The target is a DUF211 domain-containing protein. Its binding site is an exposed β-strand near the C-terminus, together with the neighbouring N-terminal segment and part of a helix.

Target sequence: MADVRRIVLDVLIPHDPSLLEFTDRIAEVDGVGGATATVVELDEDVQNLTVAVEGQRLEYEAIEATIEDLGGTIHSVDQVACGERVVERRPTPQDG

Starting design, an 89-residue minibinder: SSAELLEIEIREEGGKLILTFRLDNEEYEAVSKNIDVSKFAADFLAEIKEEESFEELAEVLVEKAKEYGEEFAEKLKEKVEKVLEKKKQ

Modelled complex:
Amino acid sequence: MADVRRIVLDVLIPHDPSLLEFTDRIAEVDGVGGATATVVELDEDVQNLTVAVEGQRLEYEAIEATIEDLGGTIHSVDQVACGERVVERRPTPQDG
Amino acid sequence: SSAELLEIEIREEGGKLILTFRLDNEEYEAVSKNIDVSKFAADFLAEIKEEESFEELAEVLVEKAKEYGEEFAEKLKEKVEKVLEKKKQ
């Protein structure tokens, strides 16, 4: 079974809410294990961020809605990774 | 502990759409120009369903690729088939 594990977004946000509050709100979305926002460019009125979201089963629509509720605009979806956790190889009785 | 990974990655590089299929230590790439990467990725996200297998996700990618061009869809299908053949081994 394959789930969305990582989404990287280019986001424009106003200076309110703070970057910390923005990041915390995204991290609270169900399925999100962590969120990181990196400022790419600052303007008088907006910030351009790269937002990397990781988790076990991300729901893009929920992440999108949260960003928009905070006054942000998703400029682009820069990366999506879907993964399937395959069965780990069974360890041998000893390491050899 | 590490697990064997099976991954599909959609990204933009240099104005090109890059699709990477990764099985363990092997990578397969399909590249296309003149595709709106953000729209392709967003459309893919909107179409994936609960509990899809890797094969089902790869099929979604191929179907979406057809909307952007028959040549791209054919190239993508070839890469998908190689990955699926390896997975069965």

All structures and binding outcomes here are computed predictions, and none comes from an assay.

In the starting model, the binder's first strand pairs with the target's: binder L6, I8, I10 and E12 form backbone hydrogen bonds with target E84, C82, V80 and D78, respectively. Alongside, the binder's first helix lays S38, A41, F44 and L45 over a largely nonpolar patch that includes target V4, Y60, V77 and V80. Each trial modifies the reference, the best design so far, and is compared with it.

## Trial 1

Substituting I10->T and E51->I makes the modelled interaction much weaker. In the reference, binder I10 pairs with target V80, and loop residue E51 rests against target M1. The variant has no reliable placement. A polar threonine may suit the nonpolar surroundings of V80 poorly, but the two effects cannot be separated.

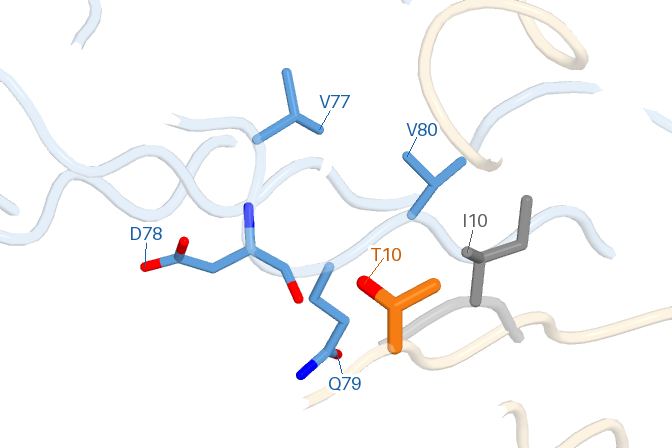
I10->T overlaid on the reference pose, with the old side chain gray, the new one orange and target V77 to V80 blue. Only one of the repeated predictions is pictured each time, with dashes for its possible hydrogen bonds; the text goes by what most predictions agree on, which may be fewer bonds.

## Trial 2

With A3->V and R11->M, the modelled interaction is essentially unchanged, so the reference stays. Position 3, in the binder's N-terminal loop, still only grazes target R85 and V86, and now V87 too. On the strand, methionine lies against target Q79 as arginine does, suggesting that this contact needs no positive charge.

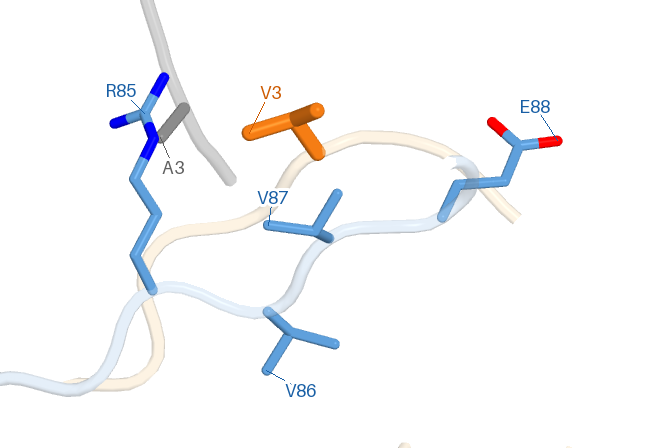
A3->V near target R85 to E88, with the old binder overlaid on the new pose.

## Trial 3

Together, I8->A and I10->V weaken the modelled interaction sharply. These strand positions pair with target C82 and V80 in the reference, and no convincing complex is predicted once both shrink. Alanine and valine can make the same backbone bonds, so the likelier loss is side-chain bulk that supports the interface or the binder's fold.

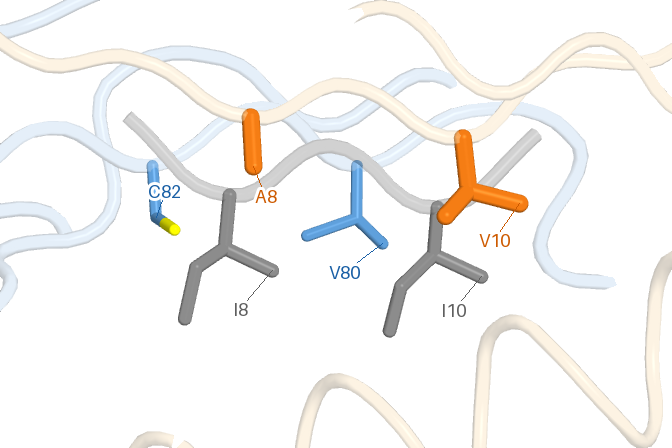
I8->A and I10->V beside target V80 and C82.

## Trial 4

A3->L leaves the modelled interaction about where it was and is not kept. Leucine turns a glancing loop contact into closer packing with target V86, but binder E4 loses its backbone bond and packing with that same residue. The gain and loss may cancel.

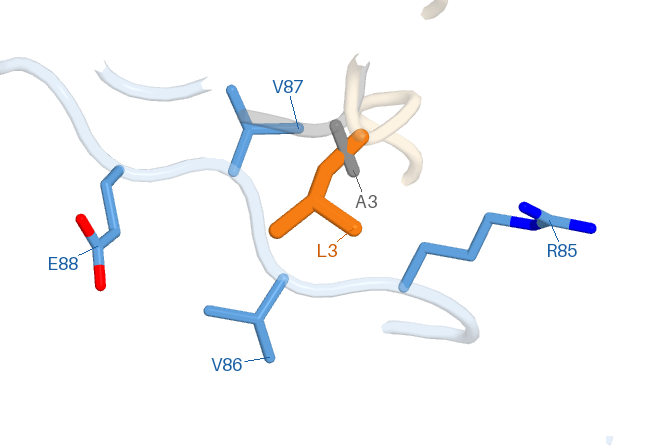
A3->L beside target R85 to E88.

## Trial 5

S38->L alone gives a far weaker modelled interaction. Serine, in the binder's first helix, sits against target S76 and hydrogen-bonds to the backbone of V77. With leucine, the binder cannot be placed with confidence. Its larger, nonpolar side chain may cover a backbone group without offering it a polar partner.

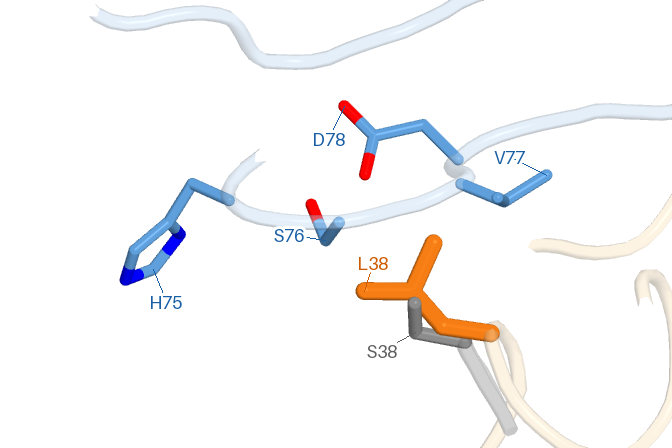
S38->L overlaid on the reference pose near target H75 to D78.

## Trial 6

I8->M strengthens the modelled interaction, and the variant becomes the reference. This strand position keeps its backbone bond to target C82 and now packs against that residue too, although binder E4 loses its packing with target V86. Flexible, unbranched methionine probably reaches a surface that isoleucine cannot.

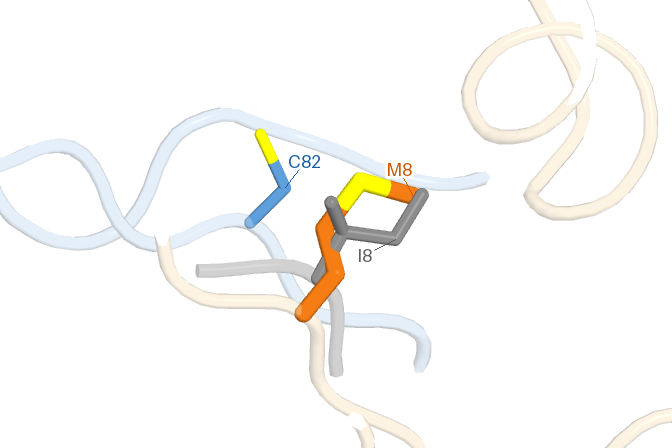
I8->M beside target C82.

## Trial 7

After E9->D and A42->G, the modelled interaction is much weaker. In the reference, strand residue E9 lies across target Q79 and A81, while helix residue A42 brushes target V77. The variant yields no dependable pose. Aspartate is a poor strand former and glycine tends to loosen helices, so either could be responsible.

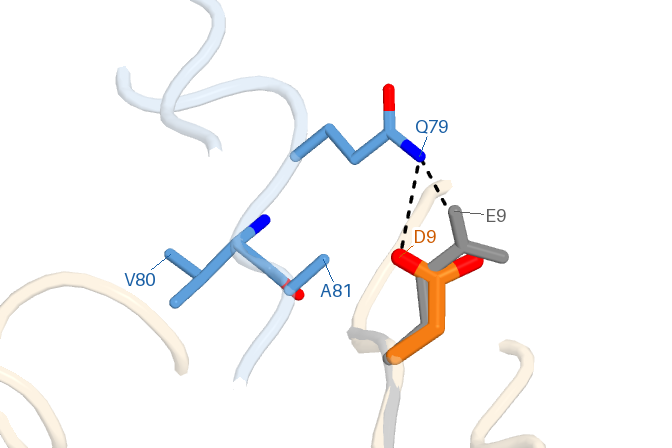
E9->D near target Q79, V80 and A81.

## Trial 8

A42->V with L57->Y makes the modelled interaction much stronger, and both are carried forward. Where alanine only skims target V77, valine fits against V77 and Y60. In the binder's second helix, tyrosine keeps leucine's contacts with target A2 and C82, reaches D3 and hydrogen-bonds to the A2 backbone.

Elsewhere, binder L45 gains contact with target I7 and the backbone of binder F54 bonds to target E84, while binder E51 leaves target M1. Both substitutions plausibly fill spare room, but neither is tested alone.

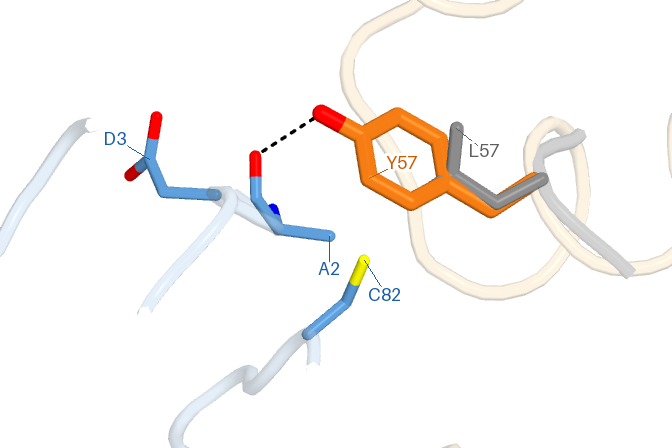
L57->Y beside target A2, D3 and C82.

## Trial 9

M8->V weakens the modelled interaction greatly. The backbone bond to target C82 survives, but the packing against it disappears. Helix residues F44, L45 and K49 also lose packing with target V80, I7 and E61, respectively. Methionine outperforms both isoleucine and valine, which suggests that position 8 needs reach as well as hydrophobicity.

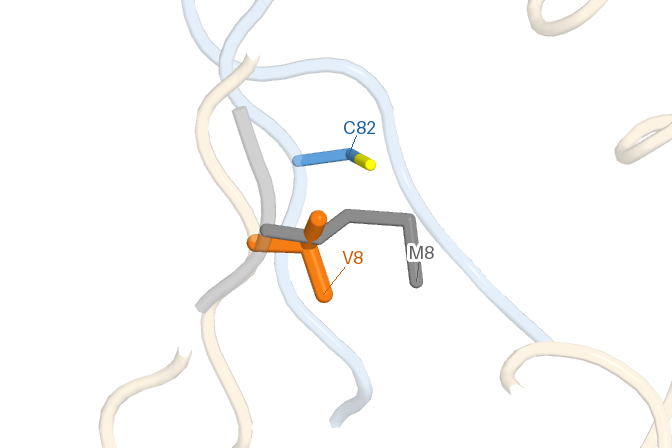
M8->V beside target C82.

## Trial 10

Combining A41->K and Y57->F leaves the modelled interaction far weaker. No trustworthy pose remains. Lysine puts a long, charged chain where the binder's alanine meets target V77, and phenylalanine lacks the hydroxyl that presumably bonds to the target A2 backbone. Either change could be costly.

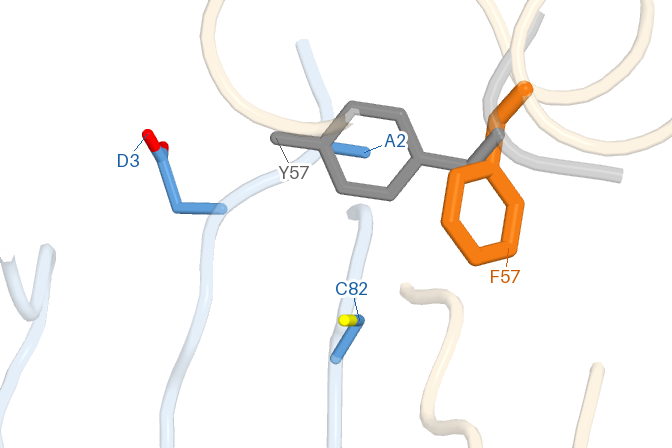
Y57->F overlaid on the reference pose near target A2, D3 and C82.

## Trial 11

L5->H and A41->E produce a much weaker modelled interaction. The binder's placement becomes uncertain. In the reference, strand residue L5 only brushes target E84 and R85, whereas A41 sits directly on target V77. Burying a charge at position 41 is thus the likelier problem, though histidine may contribute.

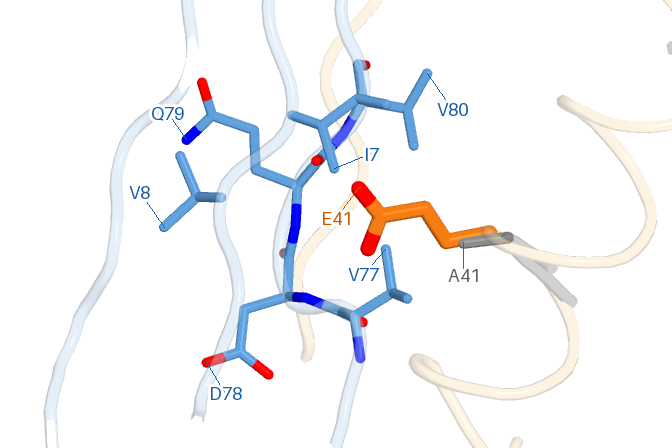
A41->E overlaid on the reference pose near target I7, V8 and V77 to V80.

## Trial 12

With L6->P and S38->H, the modelled interaction weakens markedly. Histidine preserves serine's contact with target S76 and its bond to the V77 backbone. Proline loses the strand's backbone bond and packing with target E84, and merely grazes C82. Binder E52 also loses its backbone bond to target A2. Proline has no amide hydrogen for strand pairing, making it the main suspect, although its effect is not isolated.

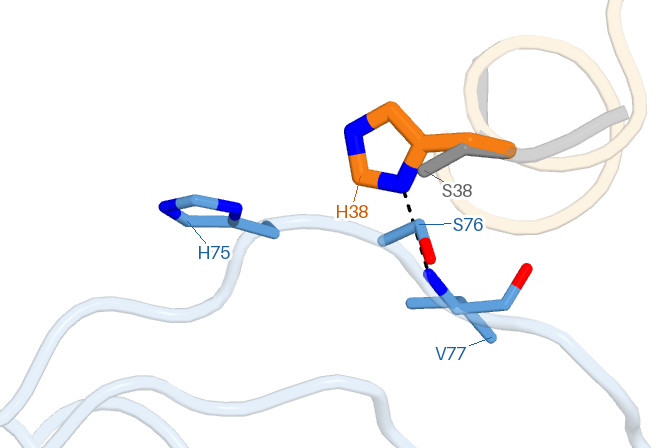
S38->H beside target H75, S76 and V77.

## Trial 13

V42->I and F54->Y make no appreciable difference to the modelled interaction, and neither is kept. Isoleucine holds on to target V77 but loses Y60. In the binder's second helix, tyrosine repeats phenylalanine's packing and backbone bond with target E84, so its hydroxyl appears to add little.

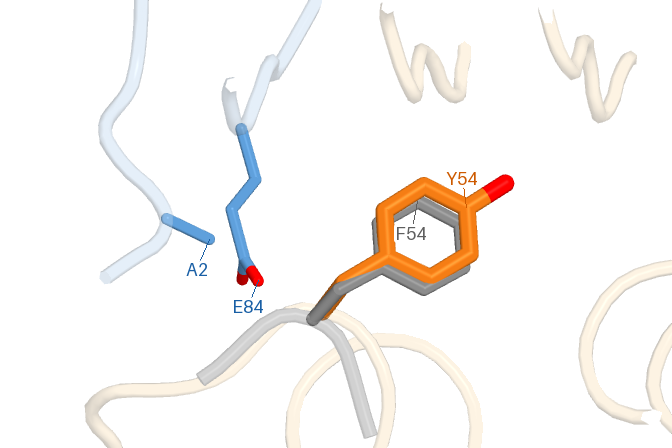
F54->Y near target A2 and E84.

## Trial 14

The pair E7->D and E12->F makes the modelled interaction far weaker. Strand residue E7 has only marginal contact with target C82 and G83. Aspartate packs against G83 and bonds to the backbone of target E84, but also lies near its negative charge. Binder F12 retains the backbone bond to target D78. Repulsion or poorer strand formation at position 7 may matter, but the contacts do not settle the cause.

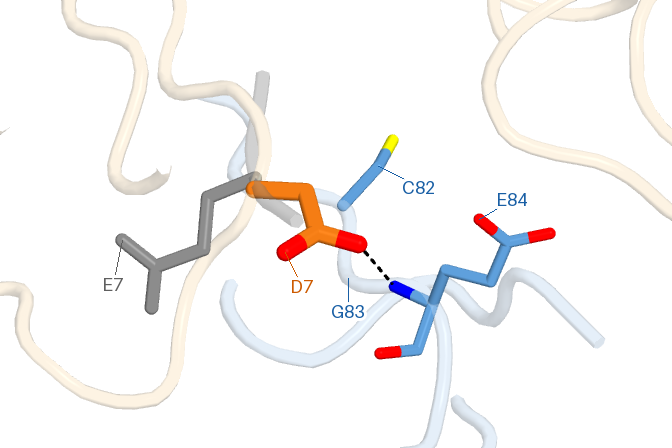
E7->D beside target C82, G83 and E84.

## Trial 15

With A3->Q and E9->V, the modelled interaction holds steady, and the reference stays. Glutamine in the loop only skims target V86 to E88. Valine on the strand keeps contact with target Q79 and adds A81. Possibly offsetting this, binder K49 loses its salt bridge to target E61, and binder E50 approaches the like-charged target E59.

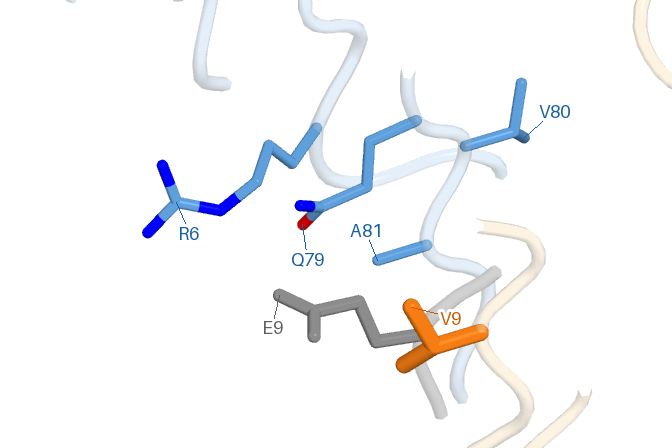
E9->V near target R6, Q79, V80 and A81.

## Trial 16

L6->V together with E9->V gives a stronger modelled interaction, and both enter the reference. Binder V6 keeps the backbone bond to target E84 but gives up leucine's packing there. Binder V9 again covers target Q79 and A81, this time without the losses elsewhere.

Valine favors β-strands, so the pair may steady the binder's pairing edge. Since E9->V brings no net gain alongside A3->Q, the benefit may depend on L6->V or on the combination.

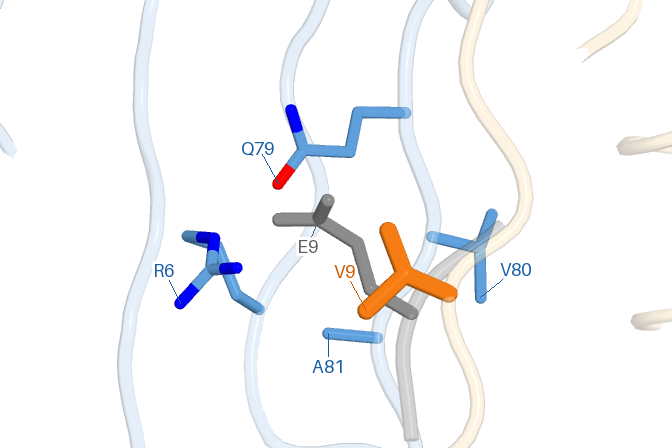
E9->V with target R6 and Q79 to A81.

## Trial 17

L5->D has little effect on the modelled interaction and is not retained. At the start of the binder's strand, aspartate keeps the backbone bond to target E84, packs against R85 and V86, and bonds to the V86 backbone. Meanwhile, binder F44, L45 and K49 lose packing with target V80, I7 and E61. Gains at the rim seem to be paid for along the helix.

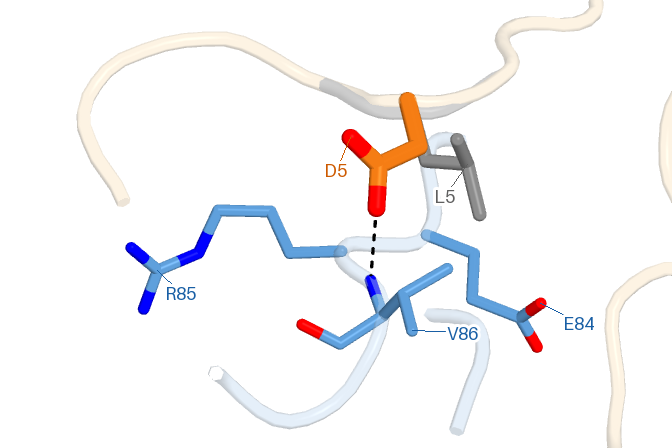
L5->D beside target E84, R85 and V86.

## Trial 18

A41->L makes the modelled interaction weaker. Leucine extends alanine's contact with target V77 to D78, Q79 and V80, yet binder L45 loses target I7 and binder F54 loses its backbone bond to target E84. The larger side chain may act as a wedge, disturbing the fit farther along the interface.

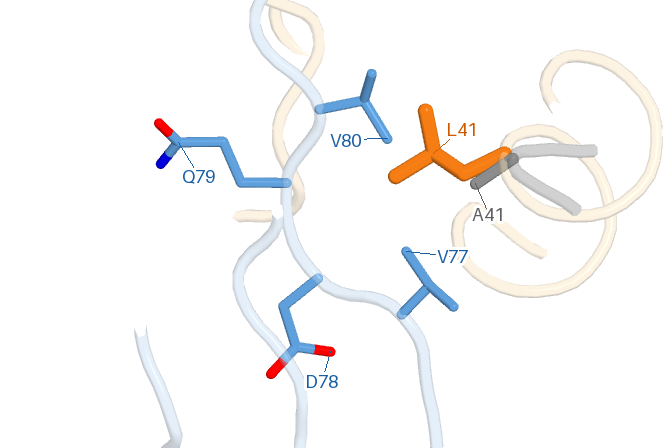
A41->L beside target V77 to V80.

## Trial 19

Substituting A41->N and Y57->G weakens the modelled interaction severely. No reliable complex emerges. Glycine removes the ring that lies against target A2, D3 and C82 and may destabilize the binder's second helix, while asparagine brings a larger, polar group to target V77. Their separate contributions are unknown.

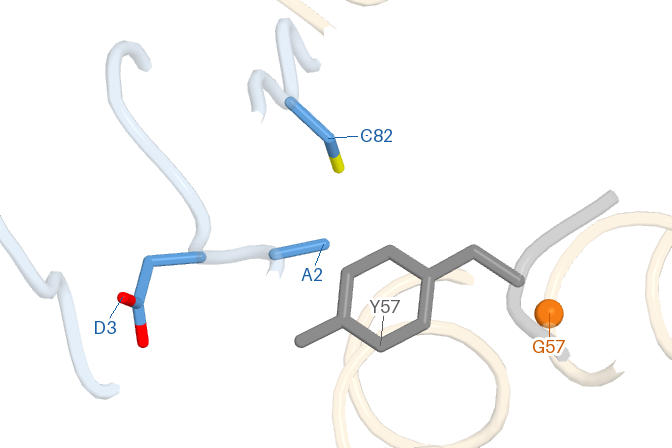
Y57->G overlaid on the reference pose near target A2, D3 and C82.

## The resulting design

The best design comes from trial 16 and carries L6->V, I8->M, E9->V, A42->V and L57->Y. Its modelled interaction is much stronger than the starting design's, and its interface is predicted with confidence.

Final sequence: SSAELVEMVIREEGGKLILTFRLDNEEYEAVSKNIDVSKFAVDFLAEIKEEESFEEYAEVLVEKAKEYGEEFAEKLKEKVEKVLEKKKQ

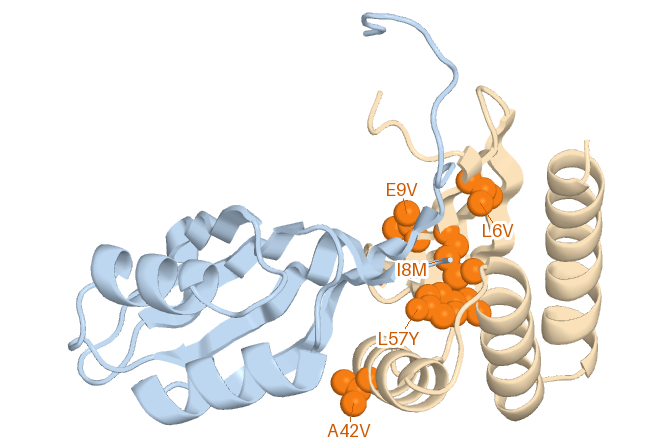
The final complex, with the target pale blue, the binder pale orange and side chains that differ from the start as orange spheres.

The predictions favor a binder strand whose positions 6, 8, 10 and 12 pair with target E84, C82, V80 and D78. Position 8 does best with long, flexible methionine. Valines at 6 and 9 help as a pair, and isoleucine is the safest choice at 10, although it is never replaced alone.

On the binder's first helix, they favor a hydrogen-bonding residue such as serine at 38, a small alanine at 41, and nonpolar V42, F44 and L45 over the patch around target Y60, V77 and V80. On the second, tyrosine at 57, introduced together with V42, offers both packing and a hydrogen bond to the target's N-terminus.

The models argue against shortening binder position 8, enlarging 41 or placing leucine at 38. Paired substitutions also caution against charged or polar residues at 41, losing tyrosine at 57, and proline at 6 or aspartate at 7 or 9. Extra contacts at binder positions 3 and 5 bring no predicted gain, so preserving the fit of strand and helix appears to matter more than extending the rim.